# Designing a minibinder for a Hirschia PilZ protein

How does a small helical protein settle onto a surface that mixes oily side chains with charged ones? Covering a nonpolar patch releases ordered water, but covering a charge is costly unless a partner compensates. This is the problem posed by our target, the type IV pilus assembly protein PilZ from Hirschia.

The target sequence is: MSDLSTKRLLVRNIGAKDRRRFRRVIHETTARCLWKDGHEFNAKTVDLCGGGVSLRTDEPCNLGDQIIIYVDQLGRLAGTAARKTEEGFAVSVKFVPQKLDKFVDQLTWIVNQRSLGLEDDRLSRRRTSSGQLIATYESGIVAQCNVIDISLLGVALRTSGPRPEIGSRVQIGRKAGRCARYVENGFAVEFLK

The starting binder, 63 residues long, is: DEKEELRELLFMSDEEFEKVLDEMRKVFKKNGFTDEEVDELIASAEDSFAGMIAYFALYLLSQ

Predicted structure:
């Protein structure tokens, strides 16, 4: 009862300027959150609707601060810290109409998925064999490579040609790095700072 | 530079975010990625933080 009262107050504040009213879905899942200054933290969602998300976190907030939230299965939400709560804080989110419809459909799918016993295991990155990157070695050799794996810190590449010397500099597009190790049919590059 | 580009990407509106990801498609296409592969990469970037990071990193490597 008190929980419903709090959620209706949040919806009423949004609804006073937005004619749409949103039902809240109680759904706990992982959220990766980022403040505008680049500070990031993990949280759990408490509930979600087409107008916002409530987070469980110890992270402090200032009301009005801009935040980006990646919610598992629901994707990227851009919003502002709107209200402090007992478990953390609530984020106000405004969607363009097409994204709002998709978001509501995804919430409906998540709620119904548990009753069907289905799970969506889409967390793994896909590898692709079509695209090639051009790596330039210290030796001057230019190699076409396929991507095995990638992150902000490095890349693993497959090549049928020669590999660079371990420890040597490798240029790939705008990134420079050093060959850190060999892998099957390729090598790993750690990016320079 | 690259850190500022990442920050701008992180804090774009949803409209700008989708538009910028789609504009990066031409770089991937020059490197032999198909439209279908880029669509999957964009979907991953919209779906997760890890996907967005991988998209941006791959973009930098493809230039």
């Amino acid at each position: 009862m008190s929980d419903l009262s709090t959620k209706r107050l949040l919806v009423r504040n949004i609804g006073a300027k937005d004619r749409r009213r949103f039902r809240r879905v109680i759904h706990e899942t992982t959220a990766r959150c980022l403040w505008k200054d680049g500070h990031e933290f993990n949280a759990k969602t408490v509930d979600l609707c087409g107008g916002g998300v409530s987070l469980r976190t110890d992270e402090p907030c200032n009301l009005g601060d801009q935040i980006i939230i990646y919610v598992d299965q629901l994707g990227r939400l851009a919003g502002t810290a709107a209200r402090k709560t007992e478990e953390g804080f609530a984020v106000s989110v405004k969607f363009v109409p097409q994204k709002l419809d998709k978001f509501v459909d995804q919430l409906t799918w998540i709620v119904n998925q548990r009753s069907l016993g289905l799970e969506d295991d889409r967390l793994s990155r896909r590898r692709t064999s079509s695209g090639q990157l051009i790596a330039t070695y210290e030796s001057g050799i230019v190699a076409q490579c396929n991507v095995i794996d990638i992150s902000l810190l490095g890349v693993a590449l497959r090549t049928s040609g020669p590999r660079p010397e371990i420890g040597s500099r490798v240029q790939i597009g705008r990134k420079a790095g050093r060959c850190a190790r060999y892998v099957e049919n390729g090598f790993a590059v750690e990016f320079l700072k | 530079d690259e850190k500022e580009e990442l920050r701008e990407l992180l804090f774009m509106s949803d409209e700008e975010f989708e538009k910028v990801l789609d504009e990066m498609r031409k770089v991937f296409k020059k490197n032999g990625f198909t439209d279908e592969e880029v669509d999957e990469l964009i979907a991953s970037a919209e779906d997760s933080f890890a996907g967005m990071i991988a998209y941006f990193a791959l973009y930098l490597l493809s230039q």

All structures and outcomes here are computed predictions, and none comes from an experiment. Each candidate is made from the incumbent, the best design so far, and compared with it.

## Around the loop after helix 1

What happens when the binder takes M12G in this loop, with M52A and Y55F in helix 4? Predicted affinity increases greatly, and this candidate becomes the incumbent. G12 keeps methionine's backbone hydrogen bond to target R76, position 52 still only grazes target Y70, and position 55 has no lasting partner before or after. Elsewhere, binder R7 gains contact with target G38 and binder F33 with target S129, while binder L61 loses target I150. Glycine's flexibility may ease the loop into place, or a smaller residue at 52 may relieve crowding, but no single change can claim the gain.

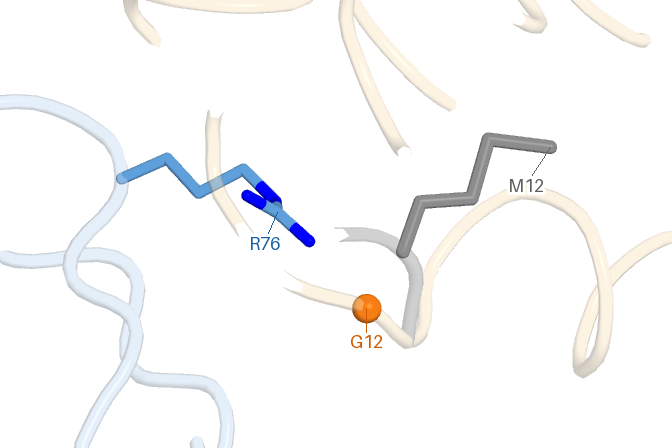
M12G beside target R76, with the old side chain in gray, the new residue in orange and target residues in blue. In every panel, a dashed line is a polar contact in that particular model; the text counts only contacts that most of the models share.

How does the binder fare with S13A in the loop and D14K in helix 2? It scores far below the incumbent, and no reliable bound arrangement emerges. S13 only brushes target R76 and A78, whereas D14 forms salt bridges with target R76 and K99. Lysine would put a positive charge beside those positive partners, making D14K the likelier cause.

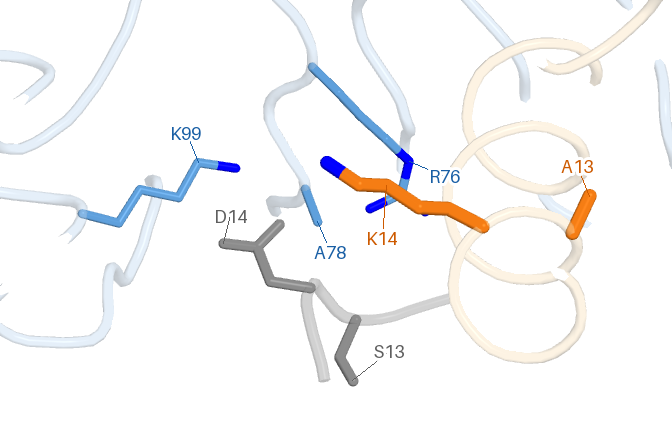
D14K and S13A overlaid on the incumbent's pose, with target R76, A78 and K99.

What about R7E in helix 1 with F11V in the loop? Predicted affinity decreases. R7 hydrogen-bonds to the backbone of target K36 and rests against target D37 and G38, while E7 finds no stable partner. The F11 ring spans target W35, K36, Q66, I67 and I68, but valine reaches only target L34 and K36. A new salt bridge from binder D47 to target K102 apparently cannot offset these losses.

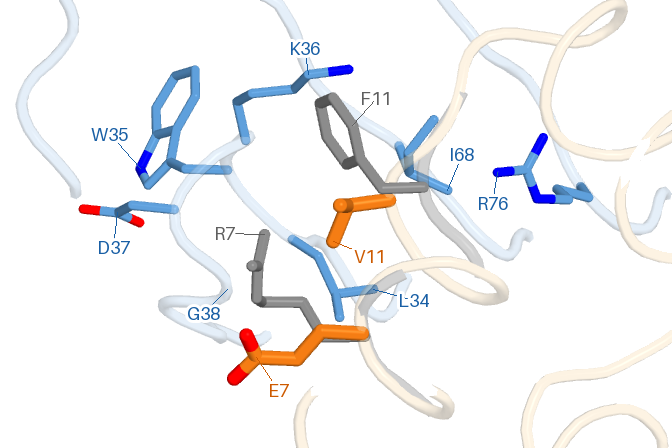
F11V and R7E with target L34, W35, K36, D37, G38 and I68.

What follows from F11L, paired with E15R in helix 2? The calculation strongly disfavors the pair. Leucine, like valine, reaches only target L34 and K36, and R15 gives up glutamate's faint touch on target V96. Binder R7 also loses target K36 and D37, and binder L10 loses target L34, although binder E2 gains packing against target K175. Both substitutions at 11 suggest that this patch suits a broad aromatic ring, though neither is tested alone.

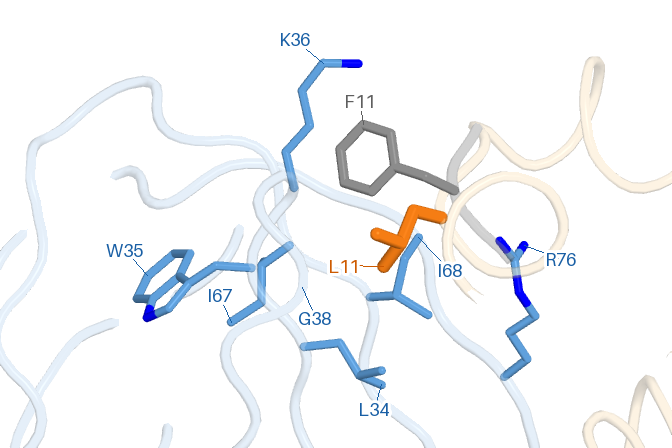
F11L with target L34, W35, K36, I67 and I68.

## Near target Y70 and R174

Where does a candidate with E5Q in helix 1 and A52R in helix 4 land? It falls far below the incumbent and cannot be placed on the target with confidence. Glutamine removes the charge behind E5's salt bridge to target R174. Arginine adds length and charge where A52 just grazes target Y70. Either change could be responsible.

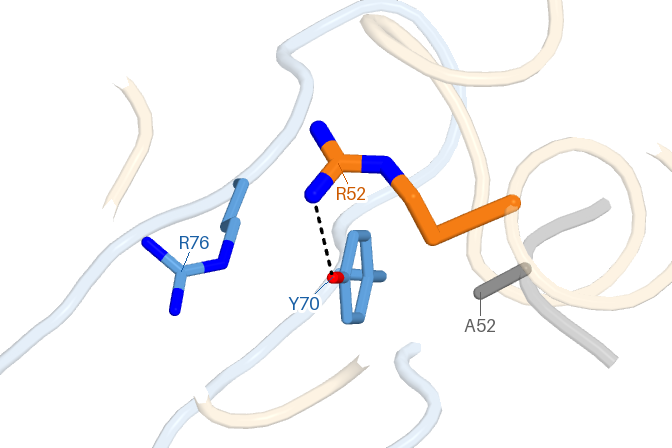
A52R with target Y70 and R76.

What do the glutamates of G12E in the loop and L60E in helix 4 do? They are predicted to diminish binding sharply, leaving the pose uncertain. In the incumbent, L60 shares a backbone hydrogen bond with target R174 and lies against target R174 and K175. Arginine and lysine have long hydrocarbon stems, which may suit leucine better than glutamate despite their charged tips. G12E may also strain the loop that hydrogen-bonds to target R76.

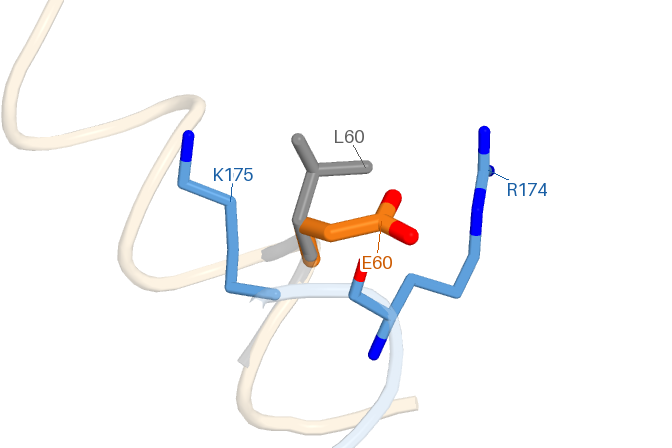
L60E overlaid on the incumbent's pose, with target R174 and K175.

## Along helices 1 and 3

How do R7H in helix 1 and D47E in helix 3 compare with the incumbent? The candidate scores above it, and both changes carry forward. H7 gives up arginine's contacts with target K36 and D37, keeps target G38 and gains target L34. Position 47 only skims target Y70 and G75 with either acid. A compact ring may fit well beside the target's leucine, but the contacts do not settle which change helps.

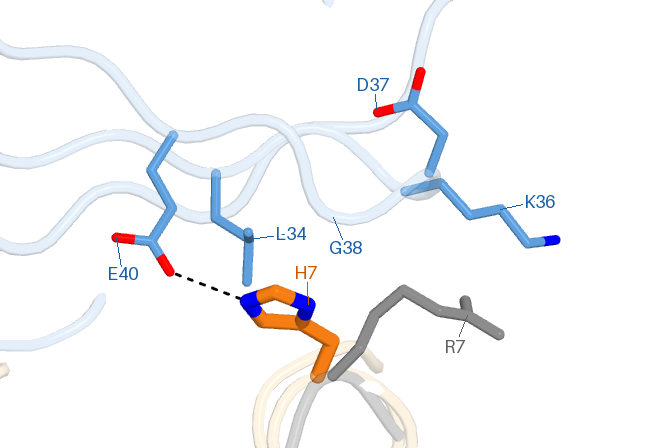
R7H with target L34, K36, D37, G38 and E40.

What comes of combining E2D in helix 1, E36R in helix 3 and S62D in helix 4? Predicted affinity drops steeply, and the binder shifts on the target. D2 keeps the salt bridge to target K175, position 36 stays unengaged, and D62 trades serine's slight contact with target L133 for a salt bridge to target R174.

Binder E5, however, loses its own bridge to that arginine. Binder D14 loses its bridge to target R76 while gaining target F95 and V96, and binder N31 loses its backbone bond to target Q132. D62 may compete with E5, a reminder that a new salt bridge can cost existing ones.

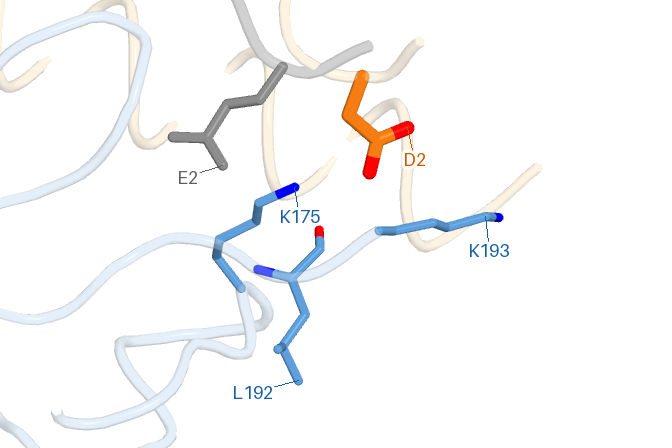
E2D with target K175, L192 and K193.

And if the changes are E2R and E47S? This candidate scores far below the incumbent, again in a shifted pose. R2 loses the salt bridge to target K175, plausibly through charge repulsion, while S47 skims target Y70 and G75 much as glutamate does. Binder E5, N31 and F33 also lose their links to target R174, Q132 and G131, respectively.

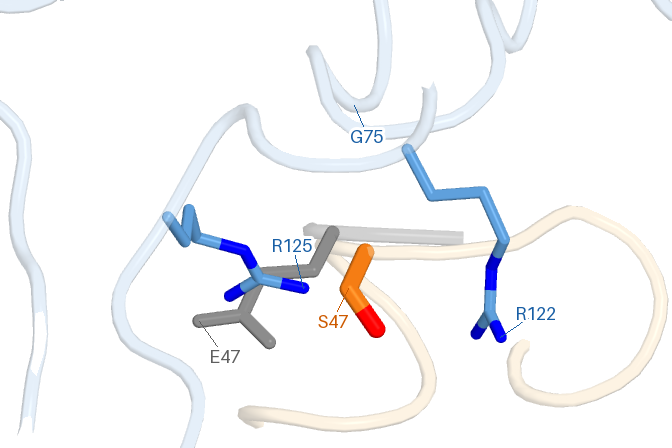
E47S with target G75, R122 and R125.

What is the effect of L10F in helix 1 together with E47R? The pair is predicted to diminish binding greatly. F10 keeps the backbone hydrogen bond to target R76 but loses leucine's packing against target L34, and R47 adds only a light touch on target R126. The binder moves: its E2 and E5 salt bridges break and its H7 leaves target L34, although its F11 gains target G38 and its D14 gains target F95 and V96. A bulkier ring, or a positive charge near a target arginine, could drive the movement.

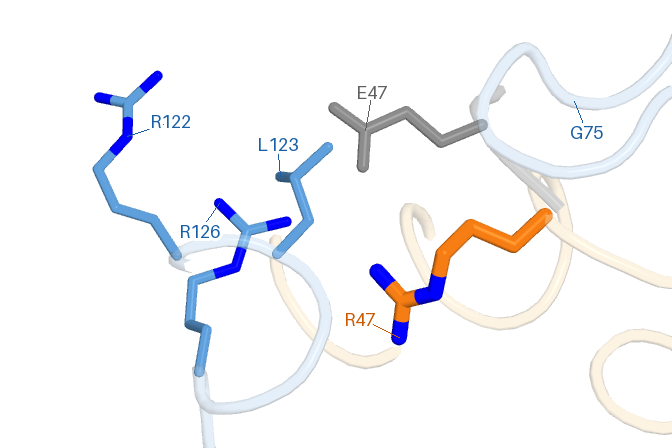
E47R with target G75, R122, L123 and R126.

What if H7R and E47D restore earlier residues while A52F enters helix 4? The calculation heavily disfavors this candidate and finds no dependable pose. The reversions recreate the previous incumbent, which does have a defined interface, so A52F is the only difference from that design. Alanine scarcely meets target Y70, yet there may be too little room here for a phenyl ring.

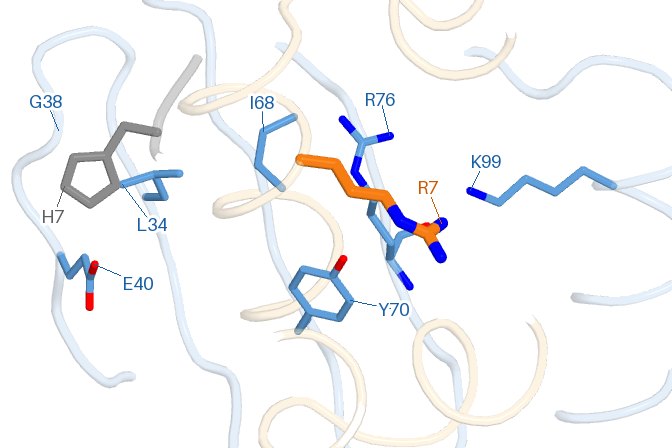
H7R overlaid on the incumbent's pose, with target residues including L34, G38 and E40.

How does H7R fare alongside G12M and, in helix 3, E37F? Predicted affinity decreases sharply, and the binder's placement is unresolved. R7 and M12 both occur in the starting interface, so suspicion falls mostly on E37F. E37 lies against target S129 and S130 and hydrogen-bonds to the latter's backbone and side chain, bonds that a phenyl ring cannot supply.

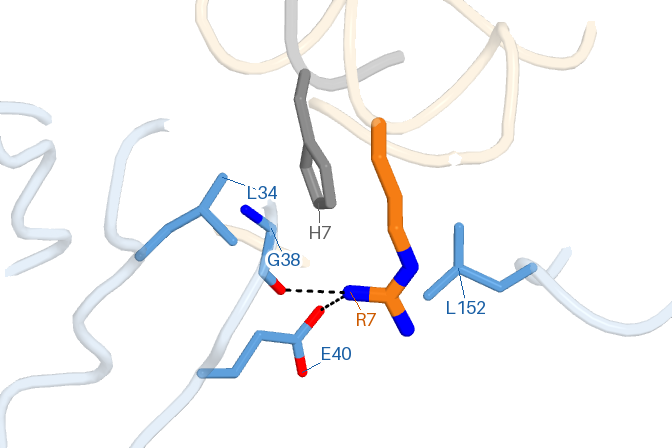
H7R with target L34, G38, E40 and L152.

## Helix 4 and the loop leading into it

What results from F17I in helix 2, E47V in helix 3 and S48T in the loop? The candidate scores far below the incumbent, with no trustworthy pose. F17 rests on target R76, and aromatic rings are often good partners for arginine. E47 and S48 only brush target Y70, with E47 also near target G75. Losing the ring may matter, as may adding side chains that branch next to the backbone and restrict it.

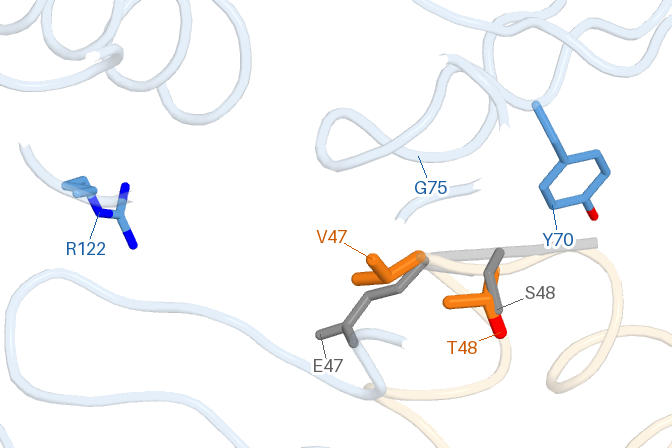
E47V and S48T with target Y70, G75 and R122.

How does S48T do with L10D and, in helix 4, F49Y? The combination is strongly disfavored and yields no clear binding mode. Aspartate puts a charge where L10 meets the oily target L34, and tyrosine adds a hydroxyl where F49 lies against target R32 and Y70. Burying either polar group could be costly, and S48T may contribute too.

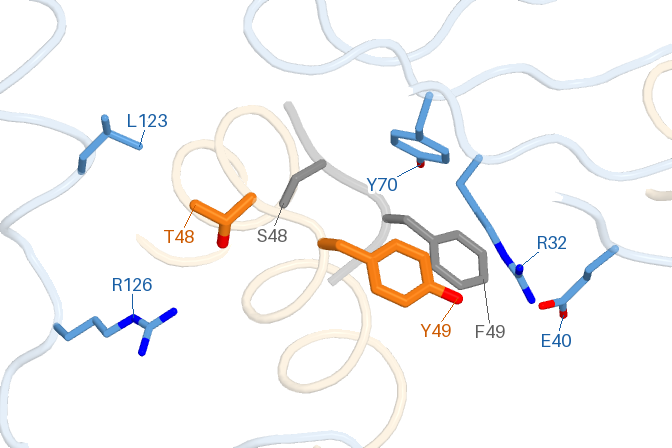
F49Y and S48T overlaid on the incumbent's pose, with target R32, E40, Y70, L123 and R126.

What happens with I53W, Y59E and L60H, all in helix 4? They are predicted to diminish binding greatly, and no pose is convincing. Tryptophan may be too large where I53 meets target L152, and histidine may be a poor substitute for L60 against target R174 and K175. Y59 has only marginal contact with target R174, but the individual effects cannot be separated.

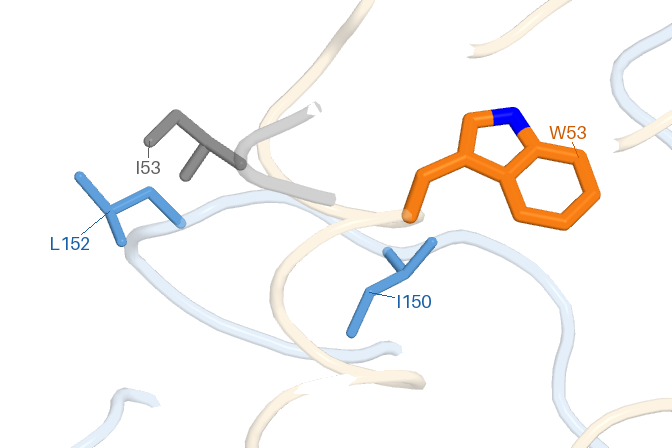
I53W overlaid on the incumbent's pose, with target I150 and L152.

## The whole interface

The best design carries R7H, M12G, D47E, M52A and Y55F. It scores far above the start, and its interface is predicted with confidence.

Its sequence is: DEKEELHELLFGSDEEFEKVLDEMRKVFKKNGFTDEEVDELIASAEESFAGAIAFFALYLLSQ

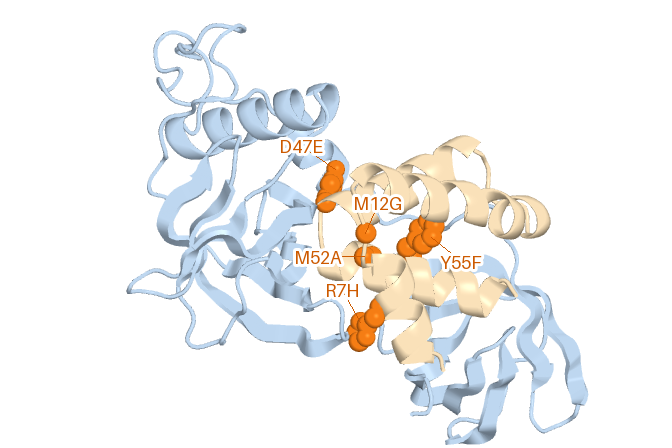
The final complex, with the target in pale blue, the binder in pale orange and side chains that differ from the start as orange spheres.

The predictions favor a binder with aromatic rings at 11, 17 and 49 and leucine at 10, facing the target strands that carry L34, I68, Y70 and R76. Nonpolar binder residues I53, A57, L60 and L61 cover another patch, around target L152, I172, K175 and F191. Acids at binder positions 2, 5 and 14 pair with target lysines and arginines, while binder E37 hydrogen-bonds to target S130.

Because the changes come in groups, most single-position preferences remain inferences. The calculations favor keeping glycine at 12, alanine at 52, and histidine at 7 together with glutamate at 47. They argue against reversing the paired acids, shrinking the aromatic rings, charging the packed leucines or adding bulk at 52 and 53.